# Mutating a nanobody against a beta-lactamase hydrolase-like protein

The target was the beta-lactamase hydrolase-like protein phosphatase-like domain-containing protein from Alphaproteobacteria.

Target sequence: MEIRDVTPSFAVAPQIQPSDAAELAERGFVAVVCNRPDGEEAGQPGVAAMREAAETNGLAFHHIPVAGSQFPEGAVAAFRAIRRGTEGPLLAYCRTGTRSITLDTLANPDAIDPSERLMRAANAGYDLTNLSNKLI

Starting nanobody, numbered sequentially along the chain: DVQLVESGGGLVQAGGSLGLSCAASGTIARFNTMGWYRQAPGKQREMVATSINRRRTKYADSAKGRFTISRDNAKNTVYLQMNSLKPEDTAVYYCNYKELYSGRTINEYWGQGTQVTVSS

Folding the sequences together gives this model.
């Protein structure tokens, strides 16, 4: 499991497994967000299995699927609401982490400047400079 | 910087009880784990009980049902109530504090330890 820290309360990762939920809870995470639609690849854990594993370990679980490079305002708003409503560190995942960190960068739940959001993404290993004209 | 001040410990007969406390002071991170570890002579230090990010508790199998960890968040103090003590519980008990950054420990602090001795 490869966790990429973004802020004190937020991290992203590539696809995780149901068996990773216990380690996430032990690390102090309180919530998990899946940003993948089910059925994107062979062998992908389904959302139902991931939700069960997370909830069994005391983690809240949310599913905000986004596909390709499209980030509907509804998904951005839902992600923002979950991040702002979560008391503790949250992990979001997709196939590579890119969709998850893109959602957070667009949602801006921590109300930080665009250049700082891009820098935090870069420090986590994600080049989001193509978003600079879209960030407010 | 975090400083840990432990209290409690001592000599107690088998079947007895003992309470430990540990107060953390200094620059306290919003997200942290506090807990108790112990080390008996000739053995590795082992987790006894932890309060993870102020929400979740975890116990070693040897402690379940006998030991209770609790936490006063306003005082940044963690407690360990040890009941039904056995000679096998004899060890130095250490307070531990881990500063968390998105689920990663970035700083870790230990108390000086307090001796718990359980006589038969």
């Amino acid at each position: 499991m490869e966790i990429r820290d973004v802020t004190p309360s937020f991290a992203v990762a590539p696809q995780i497994q149901p068996s990773d939920a216990a380690e996430l809870a032990e690390r102090g995470f309180v919530a998990v967000v899946c940003n993948r639609p089910d059925g994107e690849e062979a062998g992908q854990p389904g959302v139902a299995a991931m939700r069960e594993a997370a909830e069994t370990n005391g983690l809240a679980f949310h599913h905000i699927p986004v596909a390709g490079s499209q980030f509907p305002e509804g998904a951005v708003a839902a992600f923002r609401a979950i991040r702002r409503g979560t008391e503790g560190p949250l992990l979001a995942y997709c196939r590579t982490g890119t969709r998850s960190i893109t959602l957070d960068t667009l949602a801006n739940p921590d109300a930080i400047d665009p250049s700082e959001r891009l820098m935090r993404a870069a420090n986590a290993g994600y080049d989001l400079t193509n978003l600079s004209n879209k960030l407010i | 910087d975090v400083q840990l001040v432990e209290s409690g410990g001592g000599l107690v007969q088998a079947g007895g009880s003992l309470g430990l406390s540990c107060a953390a002071s200094g620059t306290i991170a919003r997200f942290n784990t506090m807990g108790w570890y112990r080390q008996a002579p000739g053995k590795q230090r082992e987790m006894v009980a932890t309060s993870i990010n102020r929400r979740r508790t975890k116990y070693a199998d040897s402690a379940k049902g006998r030991f209770t960890i609790s936490r006063d968040n306003a005082k940044n103090t963690v407690y360990l109530q040890m009941n039904s003590l056995k000679p096998e519980d004899t060890a130095v008990y250490y307070c531990n504090y881990k500063e968390l950054y998105s689920g990663r420990t970035i700083n870790e602090y230990w108390g000086q330890g307090t001796q718990v001795t359980v006589s038969s």

All structures and binding effects described here were predicted by computation, and none was measured in an experiment.

## F31N

The CDR1 mutation F31N ranked higher than the starting design. The phenylalanine had rested against the target's P8, S9, G88 and P89. The smaller asparagine kept the P89 contact and formed a hydrogen bond with S9, which suggested that a compact polar group suited these loops better than an aromatic ring. This mutant became the parent sequence, the base for further mutations.

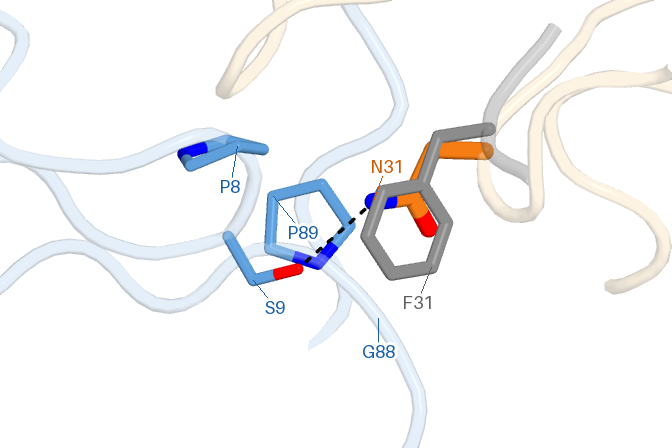
F31N beside target residues P8, S9, G88 and P89, with the old side chain in gray, the new one in orange and the target's residues in blue. These views use one predicted model apiece and draw its polar contacts as dashes; the text goes by what most predictions agree on, which may be fewer bonds.

## G103S

In CDR3, G103S left predicted binding about the same. Glycine had only grazed the target's R27 and F29, whereas serine lay against I3 and F29 and hydrogen-bonded to D5 through both backbone and side chain. Nearby, the binder's Y101 gained a hydrogen bond to the backbone of target V6, but its S102 lost one to the backbone of target F10. The gains and the loss may have offset each other, and the mutation was not kept.

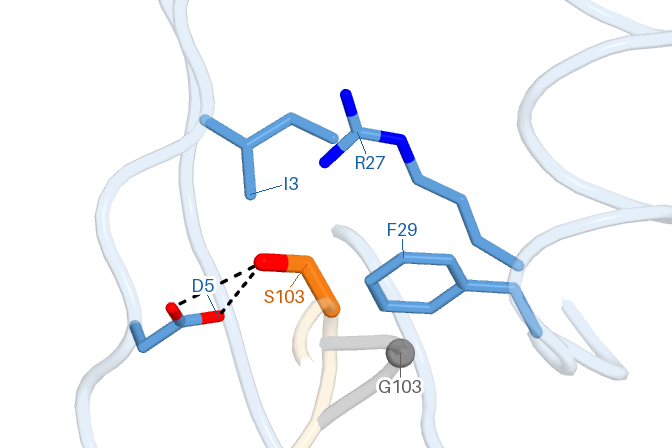
G103S with target residues I3, D5, R27 and F29.

## R55Y

R55Y, in CDR2, was predicted to be harmful. The arginine had leaned on the target's V30, but the tyrosine mutant could not be placed reliably on the target, so there were no new contacts to explain the result. The parent sequence kept R55.

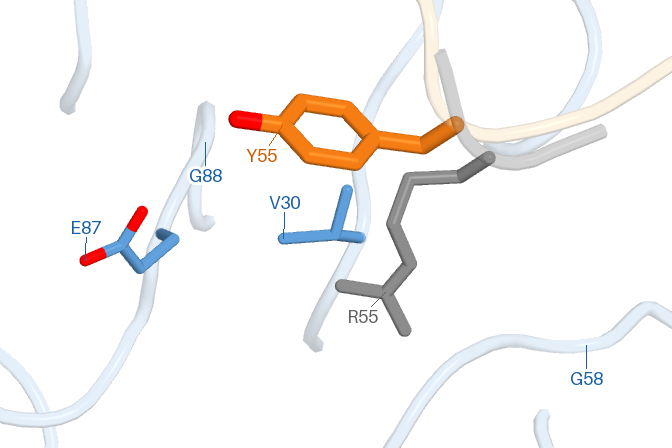
R55Y near the target's V30, G58, E87 and G88.

## S102A

Predicted affinity increased with S102A in CDR3. Removing the hydroxyl cost a hydrogen bond to the backbone of target F10. However, alanine still touched the target's D5, kept the backbone-to-backbone hydrogen bond with P8 and reached F29, while the binder's K58 settled against target E26. A small nonpolar residue may have been a better neighbor for the F29 ring than a hydroxyl was. S102A was carried forward.

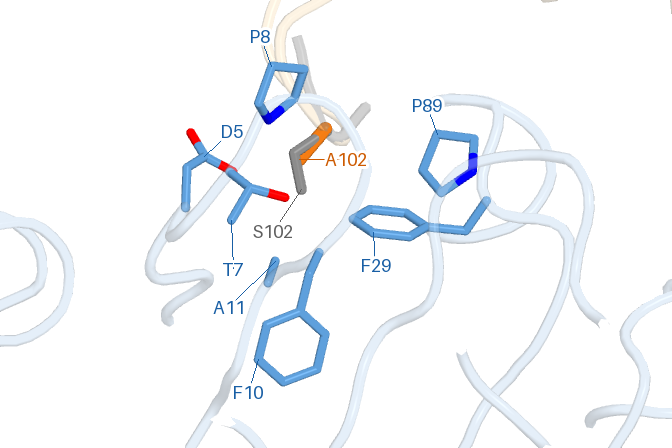
S102A among target residues including D5, P8, F10 and F29.

## A102G and G103S

Together, A102G and G103S ranked better than the parent sequence. Glycine gave up alanine's contacts with the target's D5 and F29 but held the backbone bond to P8. Serine took up contact with the target's I3 and F29 and hydrogen-bonded to D5. In CDR2, R56 also gained a hydrogen bond to the backbone of target A25.

G103S had made little difference next to S102, so its value may have depended on a smaller, more flexible neighbor. A102G was never tested alone, however, and the credit belonged to the pair. Both were kept.

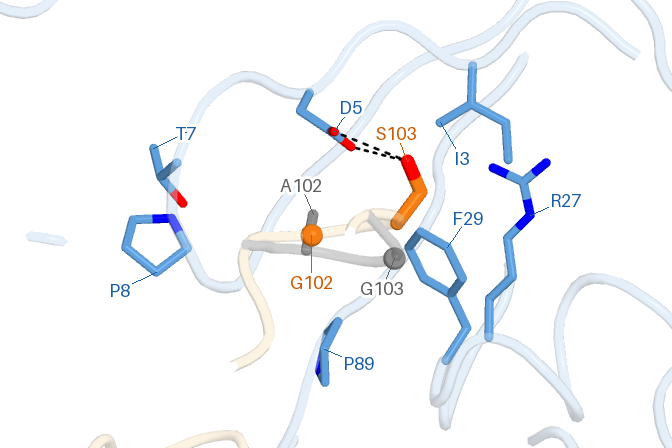
A102G and G103S with target residues including I3, D5, P8 and F29.

## I52Y, S103A and R104G

The mutant combining I52Y in CDR2 with S103A and R104G in CDR3 ranked far lower and was discarded. In the parent sequence, I52 had touched the target's E26, while S103 hydrogen-bonded to target D5 and R104 formed a salt bridge with it. No dependable bound structure emerged for the mutant. Taking both a hydroxyl and a positive charge away from that aspartate was a plausible cause, though the bulky Y52 could also have contributed.

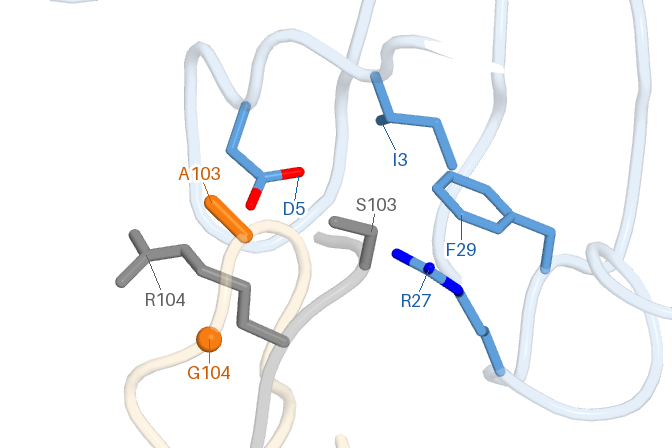
S103A and R104G laid onto the parent sequence's pose, beside target I3, D5, R27 and F29.

## I52L and R55Y

Predicted binding was much weaker with the CDR2 pair I52L and R55Y. Isoleucine had lain against the target's E26, and arginine by now touched both V30 and E87 on the target, with a hydrogen bond to the E87 backbone. Losing that bond may have mattered, but the mutant's position on the target was too uncertain to tell. The parent sequence stayed as it was.

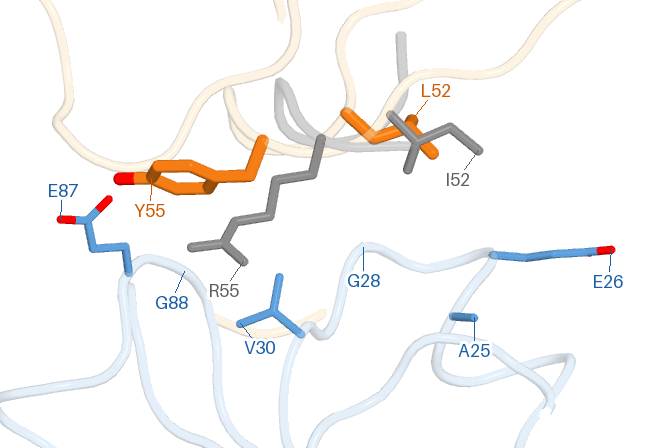
I52L and R55Y near target residues including E26, G28, V30 and E87.

## T33F and L100R

T33F in CDR1 and L100R in CDR3 were jointly predicted to be helpful. Threonine had made no lasting contact with the target, and leucine had only brushed its R27. The new phenylalanine lay against target G28, whose lack of a side chain leaves room for a ring to approach. The new arginine donated a hydrogen bond to the backbone of target R27.

Elsewhere, the binder's Y101 gained contact with target V6, and its G102 gained a backbone bond with target T7. In exchange, the binder's N31 and R55 lost their hydrogen bonds to target S9 and E87 respectively, and its N53 no longer pressed against G28. Recruiting two nearly idle positions apparently outweighed those losses, and both mutations entered the parent sequence.

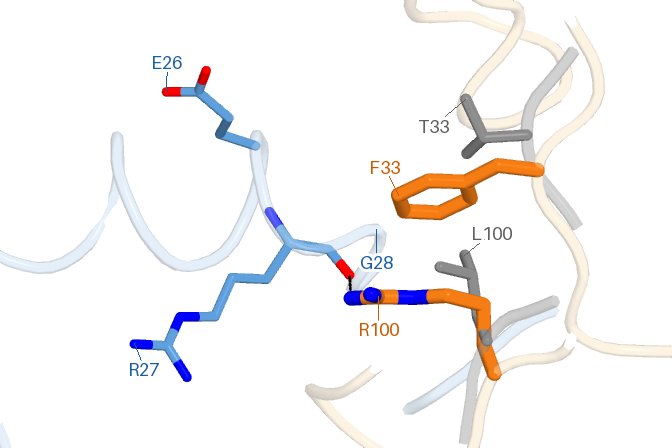
T33F and L100R beside the target's E26, R27 and G28.

## R55G and G102F

Combining R55G in CDR2 with G102F in CDR3 decreased predicted affinity sharply. R55 had been only in glancing contact with the target's V30 and G58, but G102 had formed backbone hydrogen bonds with its T7 and P8. The mutant gave no trustworthy complex. A phenyl ring probably did not fit where the two backbones ran so close, although a glycine could also have loosened CDR2. Neither mutation was kept.

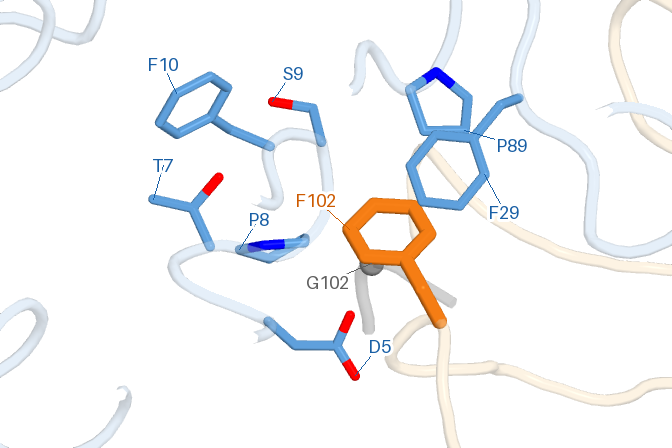
G102F laid onto the parent sequence's pose, among target residues including D5, T7, P8 and F29.

## R30S, I52L and R55Y

With R30S in CDR1 and I52L and R55Y in CDR2, the design ranked higher and became the parent sequence. The old residues had been doing little: R30 had no stable partner, and I52 and R55 only skimmed the target. In the mutant, leucine fitted against the target's E26 and G28, tyrosine covered the hydrophobic V30, and serine made only faint contact with P8.

The same CDR2 pair had ranked far worse earlier. Since then, T33F and L100R had arrived and R55 had lost its bond to target E87, so the arginine may have become cheaper to replace. R30S could also have made the difference, and no mutant separated these explanations.

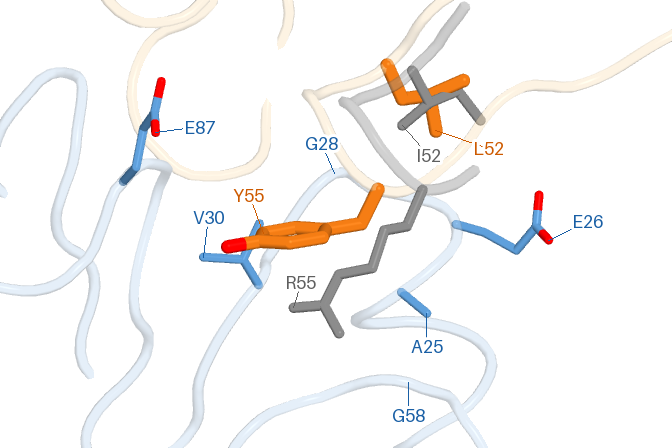
I52L and R55Y with target residues including A25, E26, G28 and V30.

## Y101R

The CDR3 mutation Y101R ranked far worse. Tyrosine had stretched along the target's D5, V6, T7 and P8 and hydrogen-bonded to the V6 backbone. Arginine hardly reached D5, despite their opposite charges. The binder's G102 also lost its bond to target T7, and its N31 and N53 lost contact with target P89 and V30 respectively. New CDR2 contacts with the target's E87 and G58 did not compensate. The ring seemed to help seat the wider interface, and Y101 stayed.

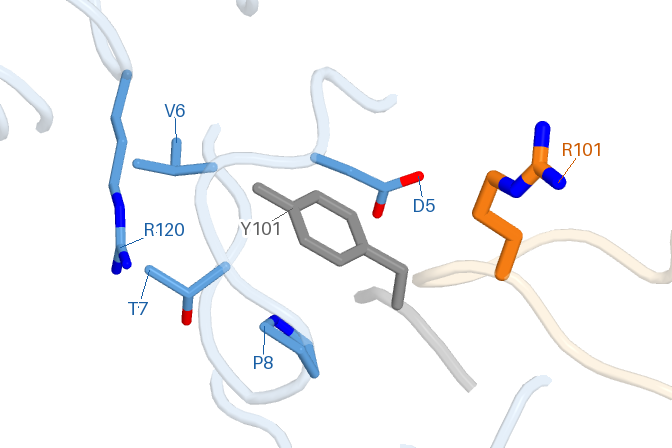
Y101R beside the target's D5, V6, T7, P8 and R120.

## L52H, G102R and S103W

L52H in CDR2, together with G102R and S103W in CDR3, was predicted to be very harmful and was dropped. The mutations replaced the leucine that met the target's E26 and G28, the glycine bonded to T7 and P8, and the serine bonded to D5. Crowding from two large side chains in CDR3 was a likely cause, but without a reliable model of the complex, no single mutation could be blamed.

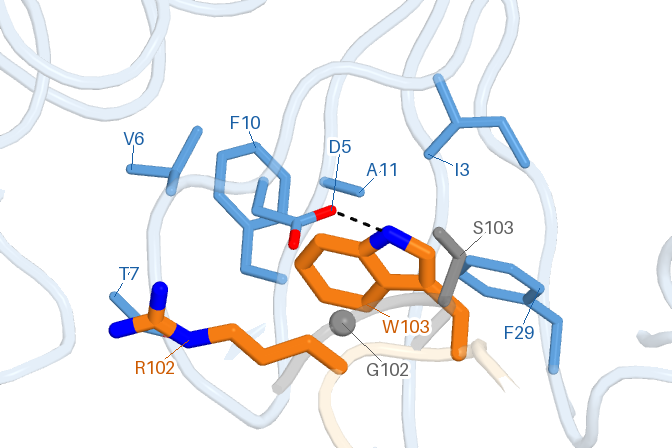
G102R and S103W among target residues including I3, D5, T7 and F29.

## N31F

Restoring the original CDR1 residue with N31F made predicted binding weaker. Asparagine had been touching the target's P89 and hydrogen-bonding to the P8 backbone. Phenylalanine spread across P8, S9, G88 and P89 but lacked that bond, and the binder's L52 slipped away from target G28. As with the first mutant, a polar contact here seemed to be worth more than broad coverage. N31 was retained.

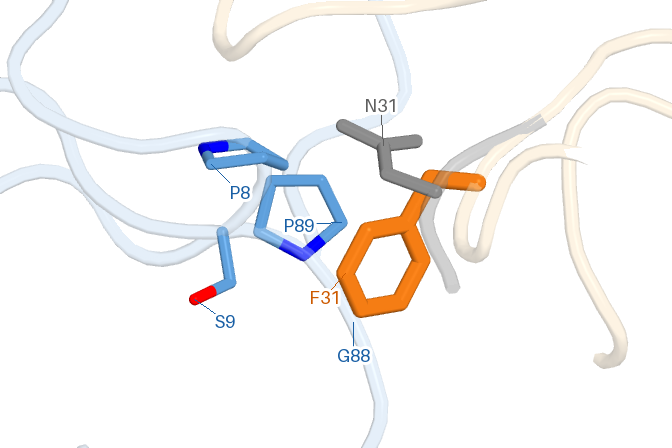
N31F with target residues P8, S9, G88 and P89.

## L52Y

L52Y, in CDR2, ranked lower than the parent sequence. Tyrosine stayed against the target's E26 and added a hydrogen bond to it, but lost leucine's contact with G28. The binder's N53 and Y55 also came away from target V30, and its R56 lost a hydrogen bond to the backbone of target N57. The larger ring appeared to gain its bond by displacing the rest of the loop, and it was not kept.

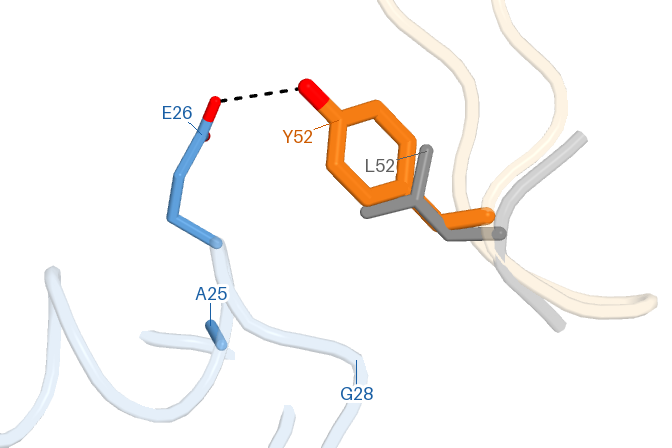
L52Y next to the target's A25, E26 and G28.

## F33L, R56K and Y101R

Predicted affinity decreased greatly with F33L, R56K and Y101R, one mutation in each CDR. On the target, F33 had covered G28, R56 had engaged A25 and N57, and Y101 had lain along D5 to P8. The mutant found no convincing binding position and was set aside. Y101R had been very damaging alone and may have been enough to explain this, leaving the effects of the other two unknown.

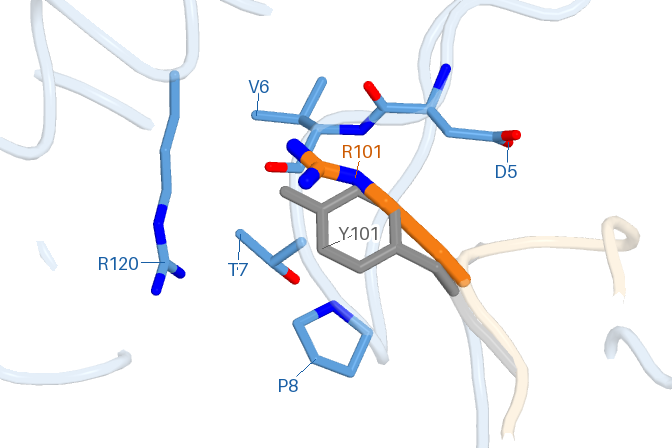
Y101R laid onto the parent sequence's pose, beside target D5, V6, T7, P8 and R120.

## Y101F

In CDR3, Y101F was predicted to be harmless, ranking about level with the parent sequence. Phenylalanine lost the hydrogen bond to the backbone of target V6 but covered the same stretch from D5 to P8. Set beside Y101R, this suggested that the aromatic ring did most of the work and the hydroxyl was dispensable. With no gain from the change, tyrosine stayed.

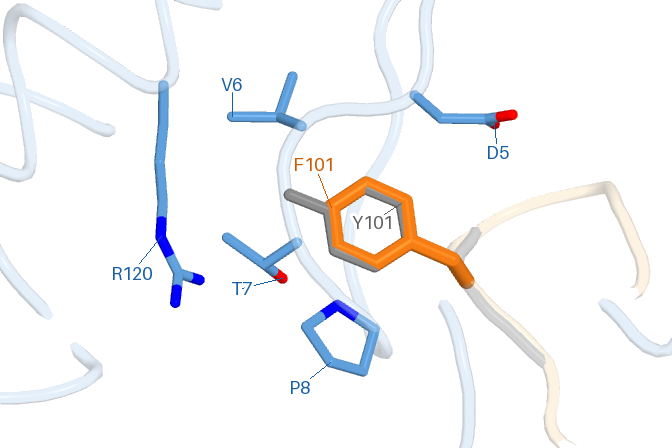
Y101F with target residues D5, V6, T7, P8 and R120.

## R56V

The CDR2 mutant R56V ranked worse and was not adopted. Arginine had rested on the target's A25 and hydrogen-bonded to the N57 backbone, whereas valine made no consistent contact. Its short, branched side chain cannot donate a hydrogen bond and probably lacked the reach to meet those helices.

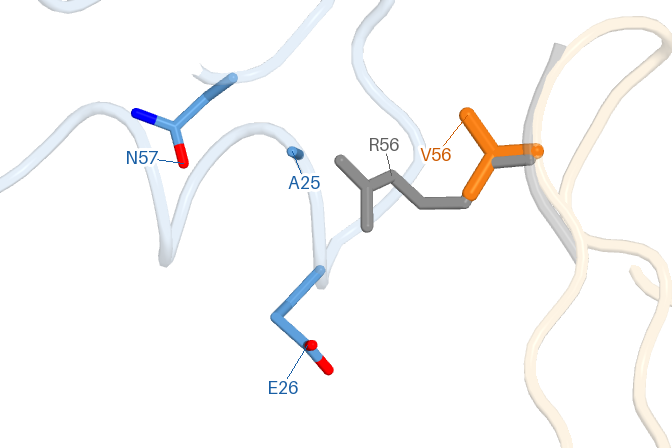
R56V near the target's A25, E26 and N57.

## The final design

The best design was the parent sequence established by R30S, I52L and R55Y. Relative to the start, it also carried F31N, T33F, L100R, S102G and G103S. It ranked far higher than the starting nanobody, and its interface was predicted with confidence.

Final sequence: DVQLVESGGGLVQAGGSLGLSCAASGTIASNNFMGWYRQAPGKQREMVATSLNRYRTKYADSAKGRFTISRDNAKNTVYLQMNSLKPEDTAVYYCNYKERYGSRTINEYWGQGTQVTVSS

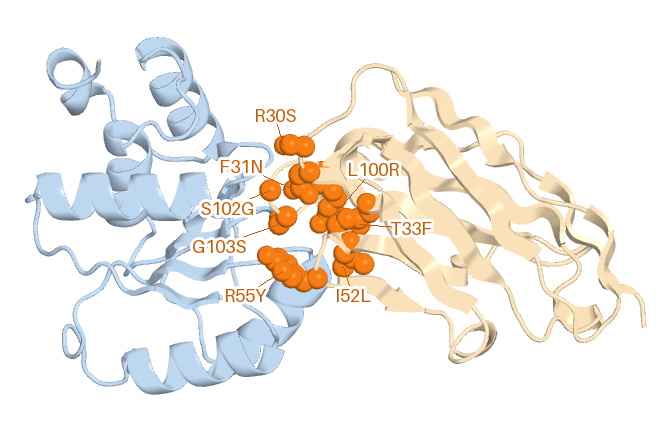
The whole final complex, with the target in pale blue, the binder in pale orange and the side chains that differ from the start as orange spheres.

## What this target wanted from a binder

In CDR3, the predictions favored a close fit along the target's I3 to P8. That meant an aromatic ring at binder position 101, either tyrosine or phenylalanine, followed by glycine at 102 for a close backbone approach. Serine at 103 and arginine at 104 supplied hydrogen bonds and a positive charge for target D5. In neighboring CDR1, asparagine was preferred to phenylalanine at 31.

Around the target's A25 to V30, the favored binder offered F33, L52 and Y55 as nonpolar surfaces, while N53, R56 and R100 hydrogen-bonded to the target backbone. The support for F33, L52, Y55 and R100 came largely from combined mutations. The binder's R54 and K58 formed salt bridges with target E87 and E26 respectively, though neither was tested by mutation.

The predictions argued against arginine at binder position 101, tyrosine at 52 and valine at 56. Combinations that put bulk at 102 and 103, or removed the partners of target D5, also ranked far lower. Tyrosine at 55 depended on context: it was favored only with S30 and L52, after F33 and R100 were in place.